# Fitting a nanobody to a Chloroflexota stress protein domain

A glutamate stands out from a helix at the centre of this site, with alanines and leucines forming a nonpolar surface nearby. It belongs to the target, a general stress protein 17M-like domain-containing protein from Chloroflexota. All structures and binding effects here are computed, and none is measured.

Target sequence: MAINAQQTVVGVFNDRALADAAVEELQNAGFSSDQIYYSGPGENPHTDFWQGIKRFFTHDRATAHDELTKDLKDFGLSDDEIRRYDEQYHLGRTIVAVKAPARREGALAILLANGAHN

Starting nanobody: QVQLVESGGGMVQPGGSLRLSCAASGFTVSDYRMSWVRRAPGKGPEWVSTILPDGGRKYYADSVKGRFTISRDNAKNTLYLQMNSLKPEDTALYYCARLGRIGDPEDYRTHWGQGTQVTVSS

Predicted structure:
């Protein structure tokens, strides 16, 4: 399978607890906070692992949403993909996106092992 | 050294049952989140189920909920996947995975077994 130019891996989680664990495993594996985007119900945990992680879908800040949407487009997500993930977020699911230009398969493996769907 | 060895796959008709086993060595199964992930021919990998260490809470993909049951036997250090009401769509190579431990930089890696093939066909 050829690796596409897309540099962002996205996982959809039905269960927030699994998404939270995936984020912490990503950071333990060396993905920095500025590579990780998280949108789910409720506030991010208040731990060192969560400092600097951005939200890209939110019910509180429409303008911040537009700015983060541009960032995800710059890393290869289409408008259709962003709409699909936004729909999943509004159904109550948790979305984790990882900018992983050199480590795409590693990020995907962590997301999948922790319960992510595409 | 962490090792995961899956077994119990095979050929079965639709509606049948199989029980997969994942024998673990080098760590204690009940201390880690453990998962089953499958890969169907020509498709990407798909998460199936996860069991948590404390309390043993269990999570399932929508596609298997009500048909599959994840469990572990701590005395045998073995993870299981009971698969009932099997469908052709369940045909895949099934992998056992031990997830990294949260907050432990020395034990963060997910470890994978070699997989066991399940084929559901009439």
């Amino acid at each position: 399978m050829a690796i596409n130019a897309q540099q962002t891996v996205v996982g959809v989680f039905n269960d927030r607890a699994l998404a939270d664990a995936a984020v912490e495993e990503l950071q333990n594996a060396g993905f920095s906070s500025d590579q990780i985007y998280y949108s789910g119900p409720g506030e991010n945990p208040h731990t060192d692992f969560w400092q600097g992680i951005k939200r890209f879908f939110t019910h509180d800040r429409a303008t911040a949403h537009d700015e983060l949407t541009k960032d995800l487009k710059d890393f290869g997500l289409s408008d259709d993909e962003i709409r699909r993930y936004d729909e999943q977020y509004h159904l109550g699911r948790t979305i984790v996106a990882v900018k992983a230009p050199a480590r795409r398969e590693g990020a995907l493996a962590i997301l999948l092992a922790n319960g992510a769907h595409n | 050294q962490v090792q995961l060895v899956e077994s119990g796959g095979g050929m079965v008709q639709p509606g049948g049952s199989l029980r997969l086993s994942c024998a673990a060595s080098g760590f204690t199964v009940s201390d880690y989140r453990m998962s089953w992930v499958r890969r169907a021919p020509g498709k990407g990998p798909e998460w199936v189920s996860t069991i948590l260490p404390d309390g043993g809470r269990k999570y399932y993909a929508d596609s298997v909920k009500g048909r599959f049951t994840i469990s572990r036997d701590n005395a045998k250090n073995t993870l299981y996947l009971q698969m009932n009401s099997l469908k052709p769509e369940d045909t895949a190579l099934y992998y056992c995975a031990r997830l990294g431990r949260i907050g432990d930089p020395e034990d963060y890696r997910t470890h994978w077994g070699q997989g066991t093939q399940v084929t559901v066909s009439s």

Numbering runs sequentially along each chain, without an antibody scheme. The glutamate, target Glu25, initially forms a salt bridge with binder Arg33 and hydrogen bonds with CDR3. The binder's framework also takes part, laying Pro45, Trp47 and Trp112 against the target.

## Tyr108Trp

In the Tyr108Trp mutant, predicted binding is stronger than in the starting design. This CDR3 position rests against target Asn28 and Ala29 with either ring, so the broader indole probably covers the same patch better. The mutant becomes the running best.

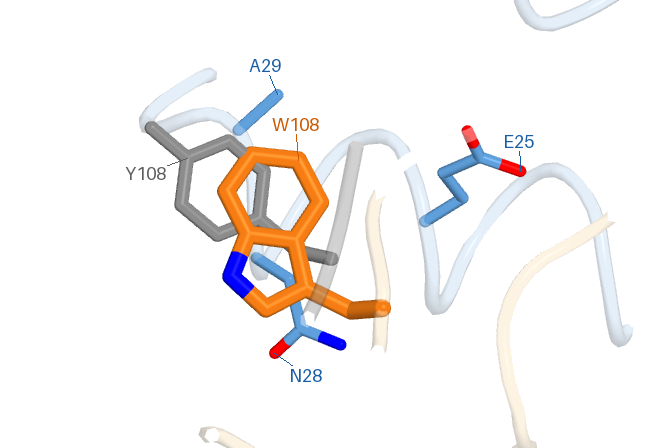
Tyr108Trp, with the old side chain gray, the new one orange, and target Glu25, Asn28 and Ala29 blue. Dashes in these pictures mark polar contacts in a single prediction; the text goes by what most predictions agree on, which may be fewer bonds.

## Gly103Ser

The Gly103Ser mutant is predicted to be a far worse binder than the running best. The backbone of Gly103, in CDR3, hydrogen-bonds to target Glu24, and with serine the nanobody has no reliable placement. The loop may be disturbed in this background, but the contacts do not say how.

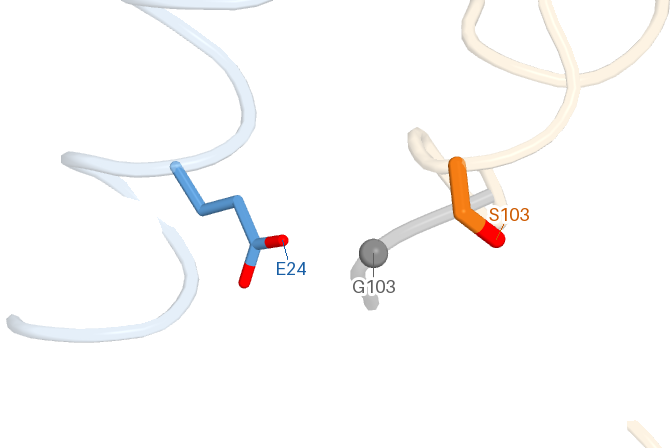
Gly103Ser laid onto the earlier design's pose, beside target Glu24.

## Arg33Asn

With Arg33Asn, computed binding comes out far weaker than for the running best. Arg33, in CDR1, hydrogen-bonds to target Asn114, and the mutant yields no convincing complex. Asparagine can form hydrogen bonds too, but presumably lacks the reach or charge needed here.

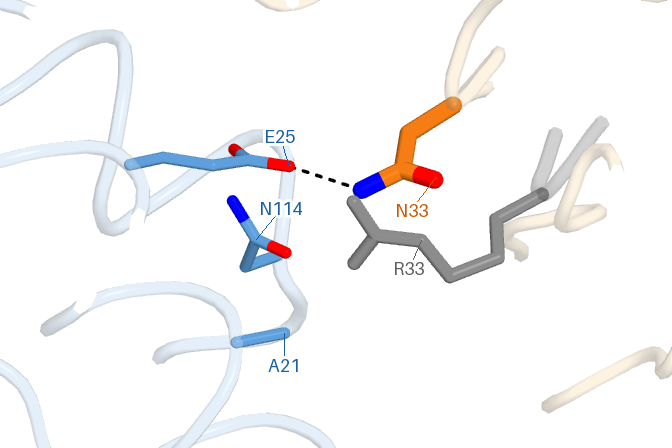
Arg33Asn with target Ala21, Glu25 and Asn114.

## Arg57Tyr and Ile102Phe

The predicted consequence of Arg57Tyr with Ile102Phe is weakened binding. In CDR2, Arg57 loses its salt bridge to target Asp15, and tyrosine finds no lasting partner. In CDR3, Ile102 lies against target Ala21 and Glu24, whereas phenylalanine keeps only Glu24. Either loss could be responsible.

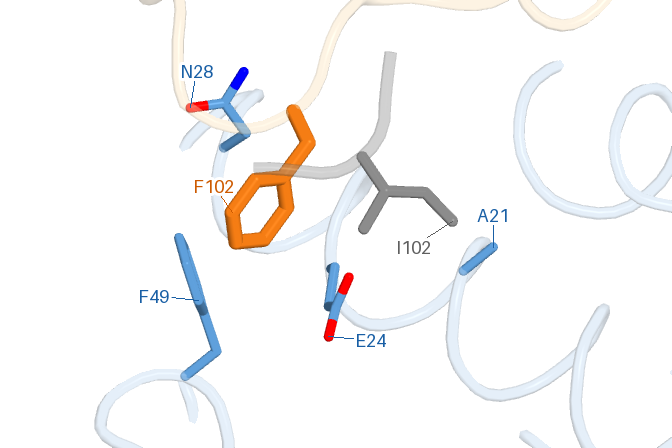
Ile102Phe with target Ala21, Glu24, Asn28 and Phe49.

## Arg109Tyr

Introduced into the running best, Arg109Tyr produces a large loss in predicted binding. This CDR3 arginine only grazes target Glu25, yet the mutant cannot be placed with confidence. So light a contact does not explain the loss, though positive charge may help near an acidic helix.

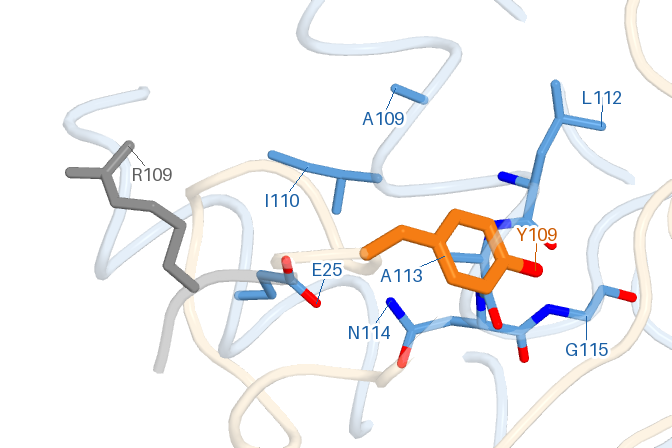
Arg109Tyr laid onto the earlier pose, with target residues including Glu25, Ala113 and Asn114.

## Arg33Gln

The Arg33Gln mutant's modelled affinity is far lower than that of the running best. Where arginine bonds to target Asn114, glutamine leaves the whole docking uncertain. It is longer than asparagine, but a neutral amide apparently still cannot replace the guanidinium group.

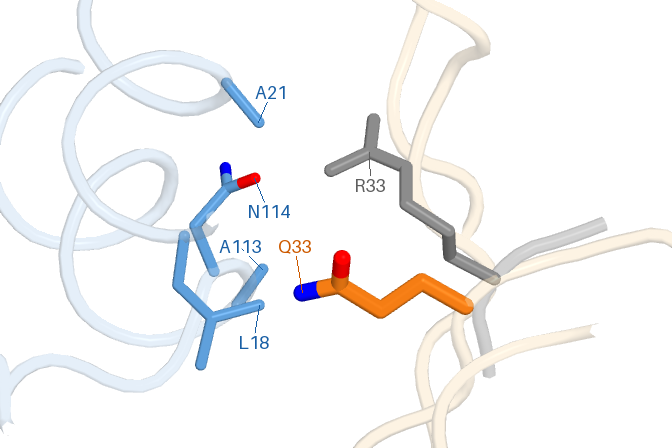
Arg33Gln with target Leu18, Ala21, Ala113 and Asn114.

## Ser35Phe

In the Ser35Phe mutant, the predicted association is far weaker than in the running best. Ser35, in CDR1, hydrogen-bonds to the backbone of target Ala113, and no dependable complex emerges with phenylalanine. The ring cannot make that bond and probably crowds a close approach between the chains.

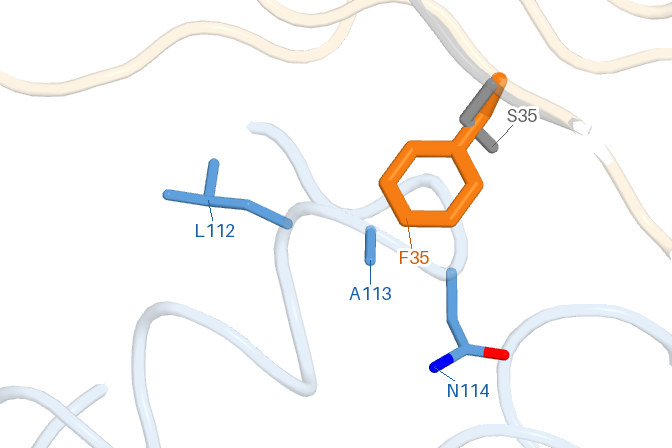
Ser35Phe laid onto the earlier pose, near target Leu112, Ala113 and Asn114.

## Tyr59His

The Tyr59His mutant is expected to be a worse binder than the running best. Tyr59, in CDR2, leans on target Asp15 and Leu18. Histidine keeps those partners and even adds a hydrogen bond to Asp15, which suggests that a larger, less polar ring is worth more here than the extra bond.

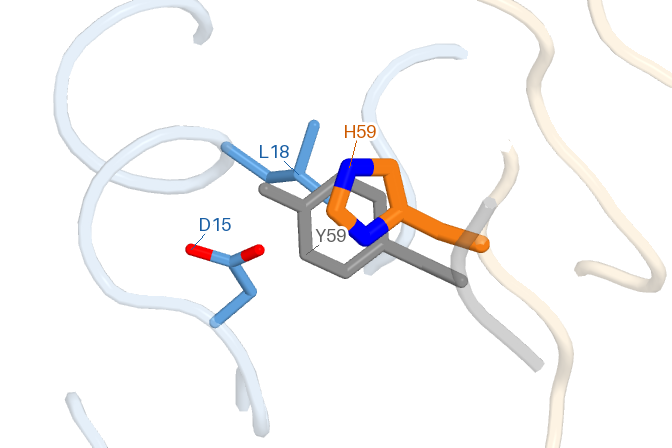
Tyr59His with target Asp15 and Leu18.

## Arg33Ile

With Arg33Ile, predicted binding comes out far weaker than for the running best. Isoleucine's side chain cannot hydrogen-bond to target Asn114, and the binding mode becomes unclear. Polar and nonpolar replacements fare alike, pointing to a need for arginine's length, its charge, or both.

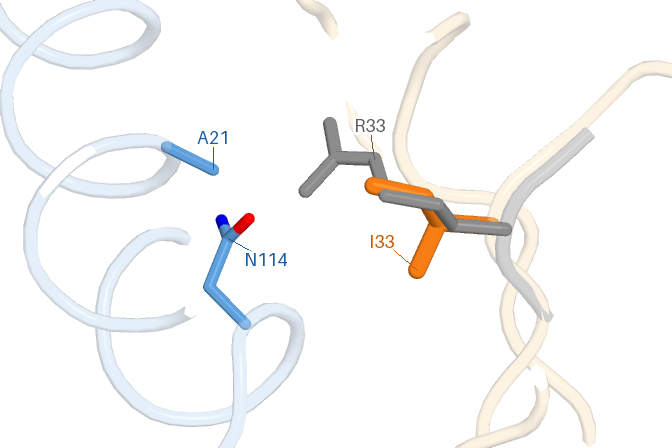
Arg33Ile laid onto the earlier pose, with target Ala21 and Asn114.

## Ser35Asn and Gly103Pro

The computed consequence of Ser35Asn with Gly103Pro is greatly weakened binding. The original residues hydrogen-bond to target Ala113 and Glu24, respectively, while the mutant has no trustworthy placement. Asparagine may be too bulky, and proline restricts the backbone and removes its amide hydrogen, but their effects cannot be separated.

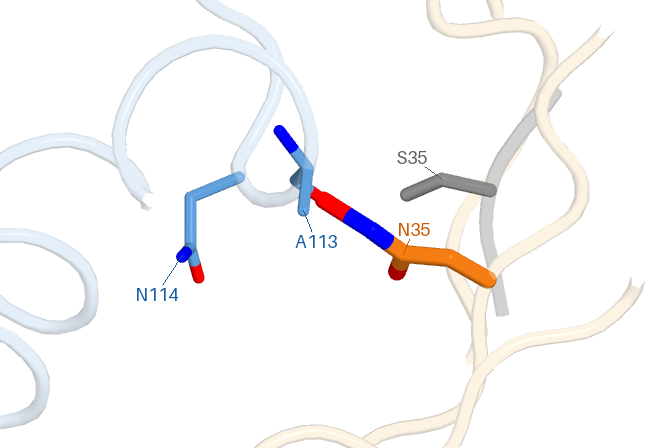
Ser35Asn with target Ala113 and Asn114.

## Tyr59Arg and Trp108Met

Introduced together into the running best, Tyr59Arg and Trp108Met produce a large loss in modelled binding. The rings that cover target Asp15 and Leu18, and Asn28 and Ala29, give way to flexible chains, and the complex is no longer well defined. Losing either flat surface could account for this.

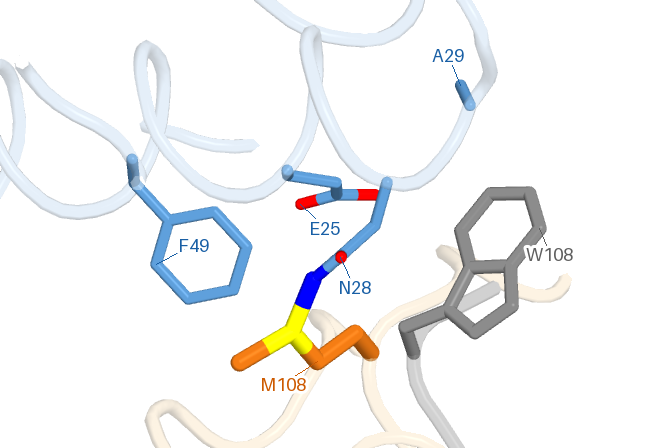
Trp108Met with target Glu25, Asn28, Ala29 and Phe49.

## Ile102Pro

The Ile102Pro mutant's predicted affinity is far lower than that of the running best. Isoleucine covers target Ala21 and Glu24, whereas proline gives no credible docking. It offers less nonpolar reach and may also reshape CDR3.

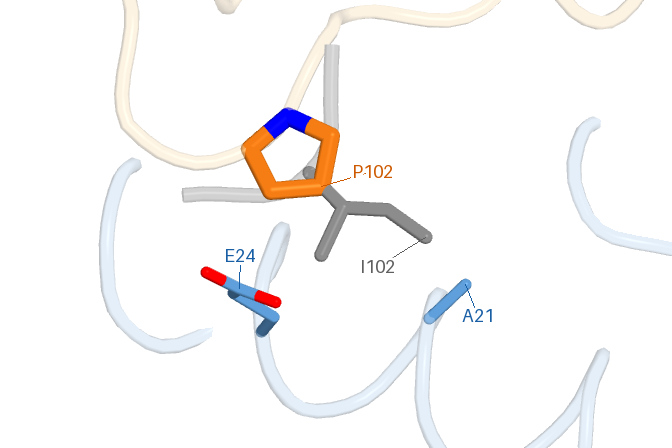
Ile102Pro laid onto the earlier pose, beside target Ala21 and Glu24.

## Leu52Trp

In the Leu52Trp mutant, computed binding is stronger than in the running best, which so far carries only Tyr108Trp. Leu52, in CDR2, just brushes target Leu18, while tryptophan spreads across Ala17, Leu18 and Ala21. The small alanines plausibly leave room for a broad ring to bury nonpolar surface. Although binder Trp112 loses contact with target Ala109, the change is carried forward.

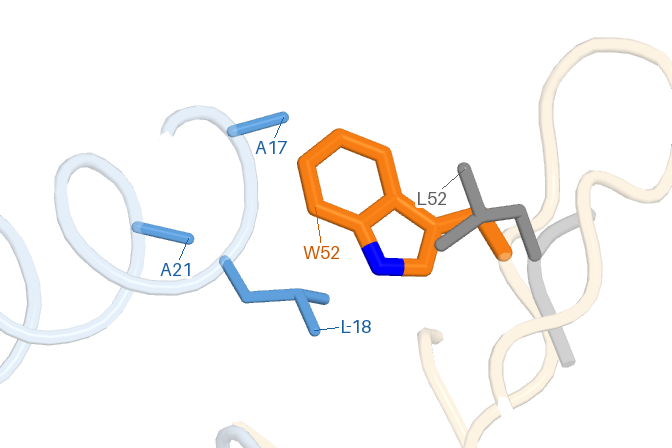
Leu52Trp with target Ala17, Leu18 and Ala21.

## Tyr59Leu and Asp104Leu

The mutant with Tyr59Leu and Asp104Leu is predicted to be a far worse binder than the running best. Tyr59 sits against target Asp15 and Leu18, and Asp104, in CDR3, skims target Asn28. With both leucines, the nanobody's position is uncertain. The missing ring is a plausible cause, but an effect on CDR3 cannot be excluded.

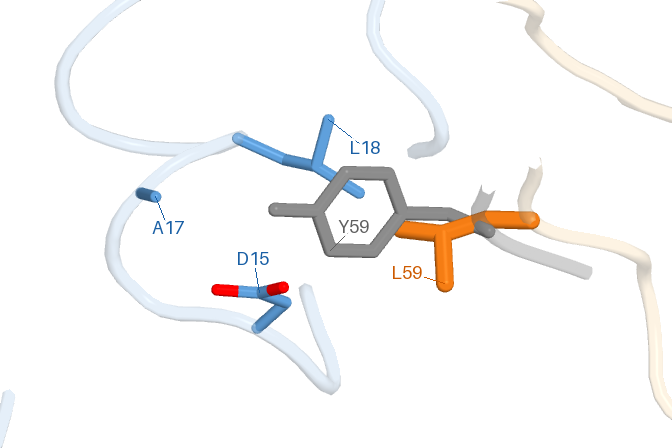
Tyr59Leu with target Asp15, Ala17 and Leu18.

## Tyr59Phe and Gly103Ser

With Tyr59Phe and Gly103Ser, modelled binding comes out stronger than for the running best, and both changes are kept. Phenylalanine retains target Asp15 and Leu18 and adds Ala17, perhaps settling better without the hydroxyl. Ser103 gives up glycine's bond to target Glu24 and makes no persistent contact. Elsewhere, binder Arg57 regains its salt bridge to target Asp15, and the backbones of binder Gly100 and Ile102 pick up hydrogen bonds to target Glu25 and Asn28, respectively.

Gly103Ser alone is strongly disfavored in the earlier background, so its effect seems to depend on context. Neither change can be credited separately.

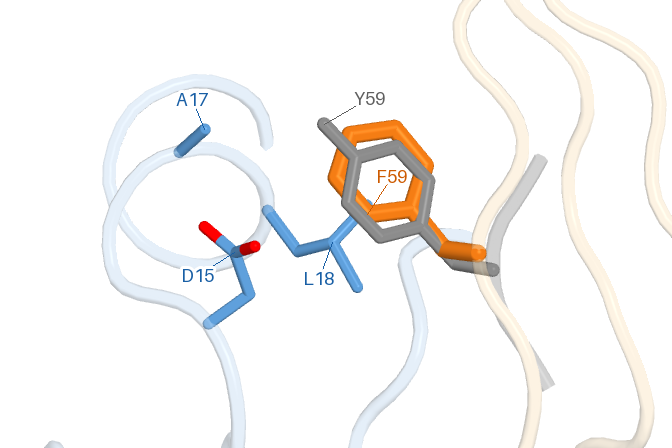
Tyr59Phe with target Asp15, Ala17 and Leu18.

## Trp52Leu and Pro105Glu

The predicted consequence of Trp52Leu with Pro105Glu is much weaker binding. Leucine abandons tryptophan's hold on target Ala17, Leu18 and Ala21, and glutamate loses the CDR3 proline's faint contact with target Asn28. Binder Val37, Phe59 and Ile102 also part from target Leu112, Ala17 and Ala21, respectively. This fits the earlier gain from Trp52, though a looser, more acidic CDR3 may contribute.

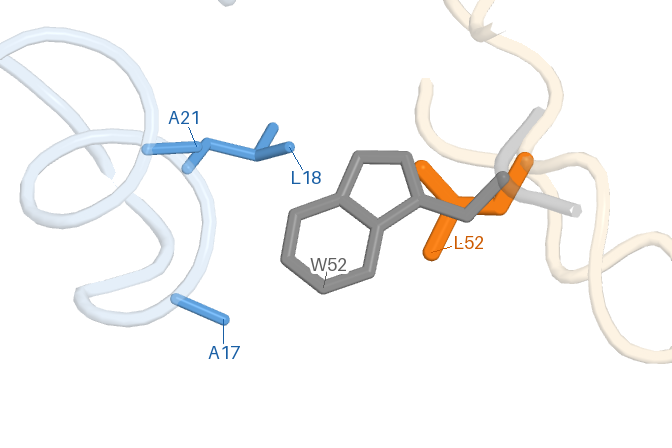
Trp52Leu with target Ala17, Leu18 and Ala21.

## Ile102Ser and Trp108Leu

Introduced into the running best, Ile102Ser and Trp108Leu produce a loss in computed binding. Serine gives up target Ala21 and Glu24, and the backbone bond to Asn28 dwindles to a light touch. Leucine keeps target Asn28 but not Ala29. Both smaller side chains probably leave more of the helix uncovered.

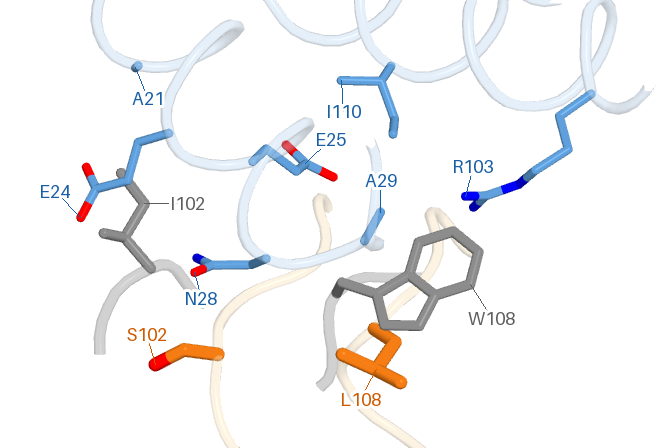
Trp108Leu and Ile102Ser with target residues including Ala21, Glu24, Asn28 and Ala29.

## Phe59Val

The Phe59Val mutant's expected affinity is far lower than that of the running best. Valine reaches target Leu18 but not Asp15 or Ala17. Binder Trp52 also loses target Ala17, and binder Val37 loses target Leu112, so the ring seems to help seat the wider interface.

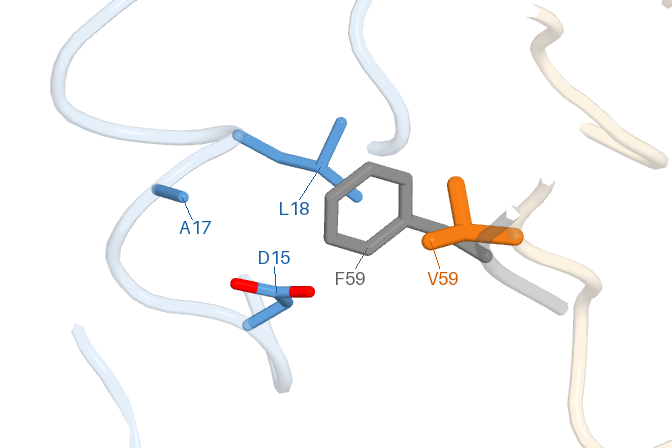
Phe59Val with target Asp15, Ala17 and Leu18.

## What this target wants

The best design carries Leu52Trp, Tyr59Phe, Gly103Ser and Tyr108Trp. It is predicted to bind far better than the starting nanobody, with a confidently modelled interface.

Final sequence: QVQLVESGGGMVQPGGSLRLSCAASGFTVSDYRMSWVRRAPGKGPEWVSTIWPDGGRKFYADSVKGRFTISRDNAKNTLYLQMNSLKPEDTALYYCARLGRISDPEDWRTHWGQGTQVTVSS

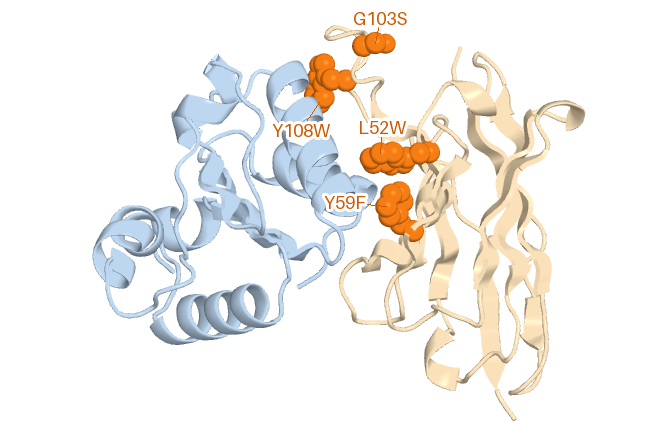
The final complex, with the target pale blue, the binder pale orange and the side chains that differ from the start as orange spheres.

The predictions favor broad aromatic side chains over the target's alanine-rich helix: binder Trp52 and Phe59 around target Ala17 and Leu18, and binder Trp108 over target Asn28 and Ala29. Between them, binder Ile102 supplies a branched nonpolar side chain against target Ala21 and Glu24.

For polar contacts, they favor a long, positive Arg33 reaching target Glu25 and Asn114, and a small Ser35 bonding to the backbone of target Ala113. The final model also pairs binder Arg57 with target Asp15, and binder Asp62 with target Asn14 and Arg93. Binder Val37, Pro45, Trp47, Leu99 and Trp112 cover the target from Leu112 to Gly115. These further positions are not tested individually.

The predictions disfavor shorter, neutral residues at binder position 33, bulk at 35, a smaller or nonaromatic side chain at 59, proline at 102 and tyrosine in place of Arg109. Serine at 103 is favored only in the company of Trp52 and Phe59, so it should not be assumed to help elsewhere.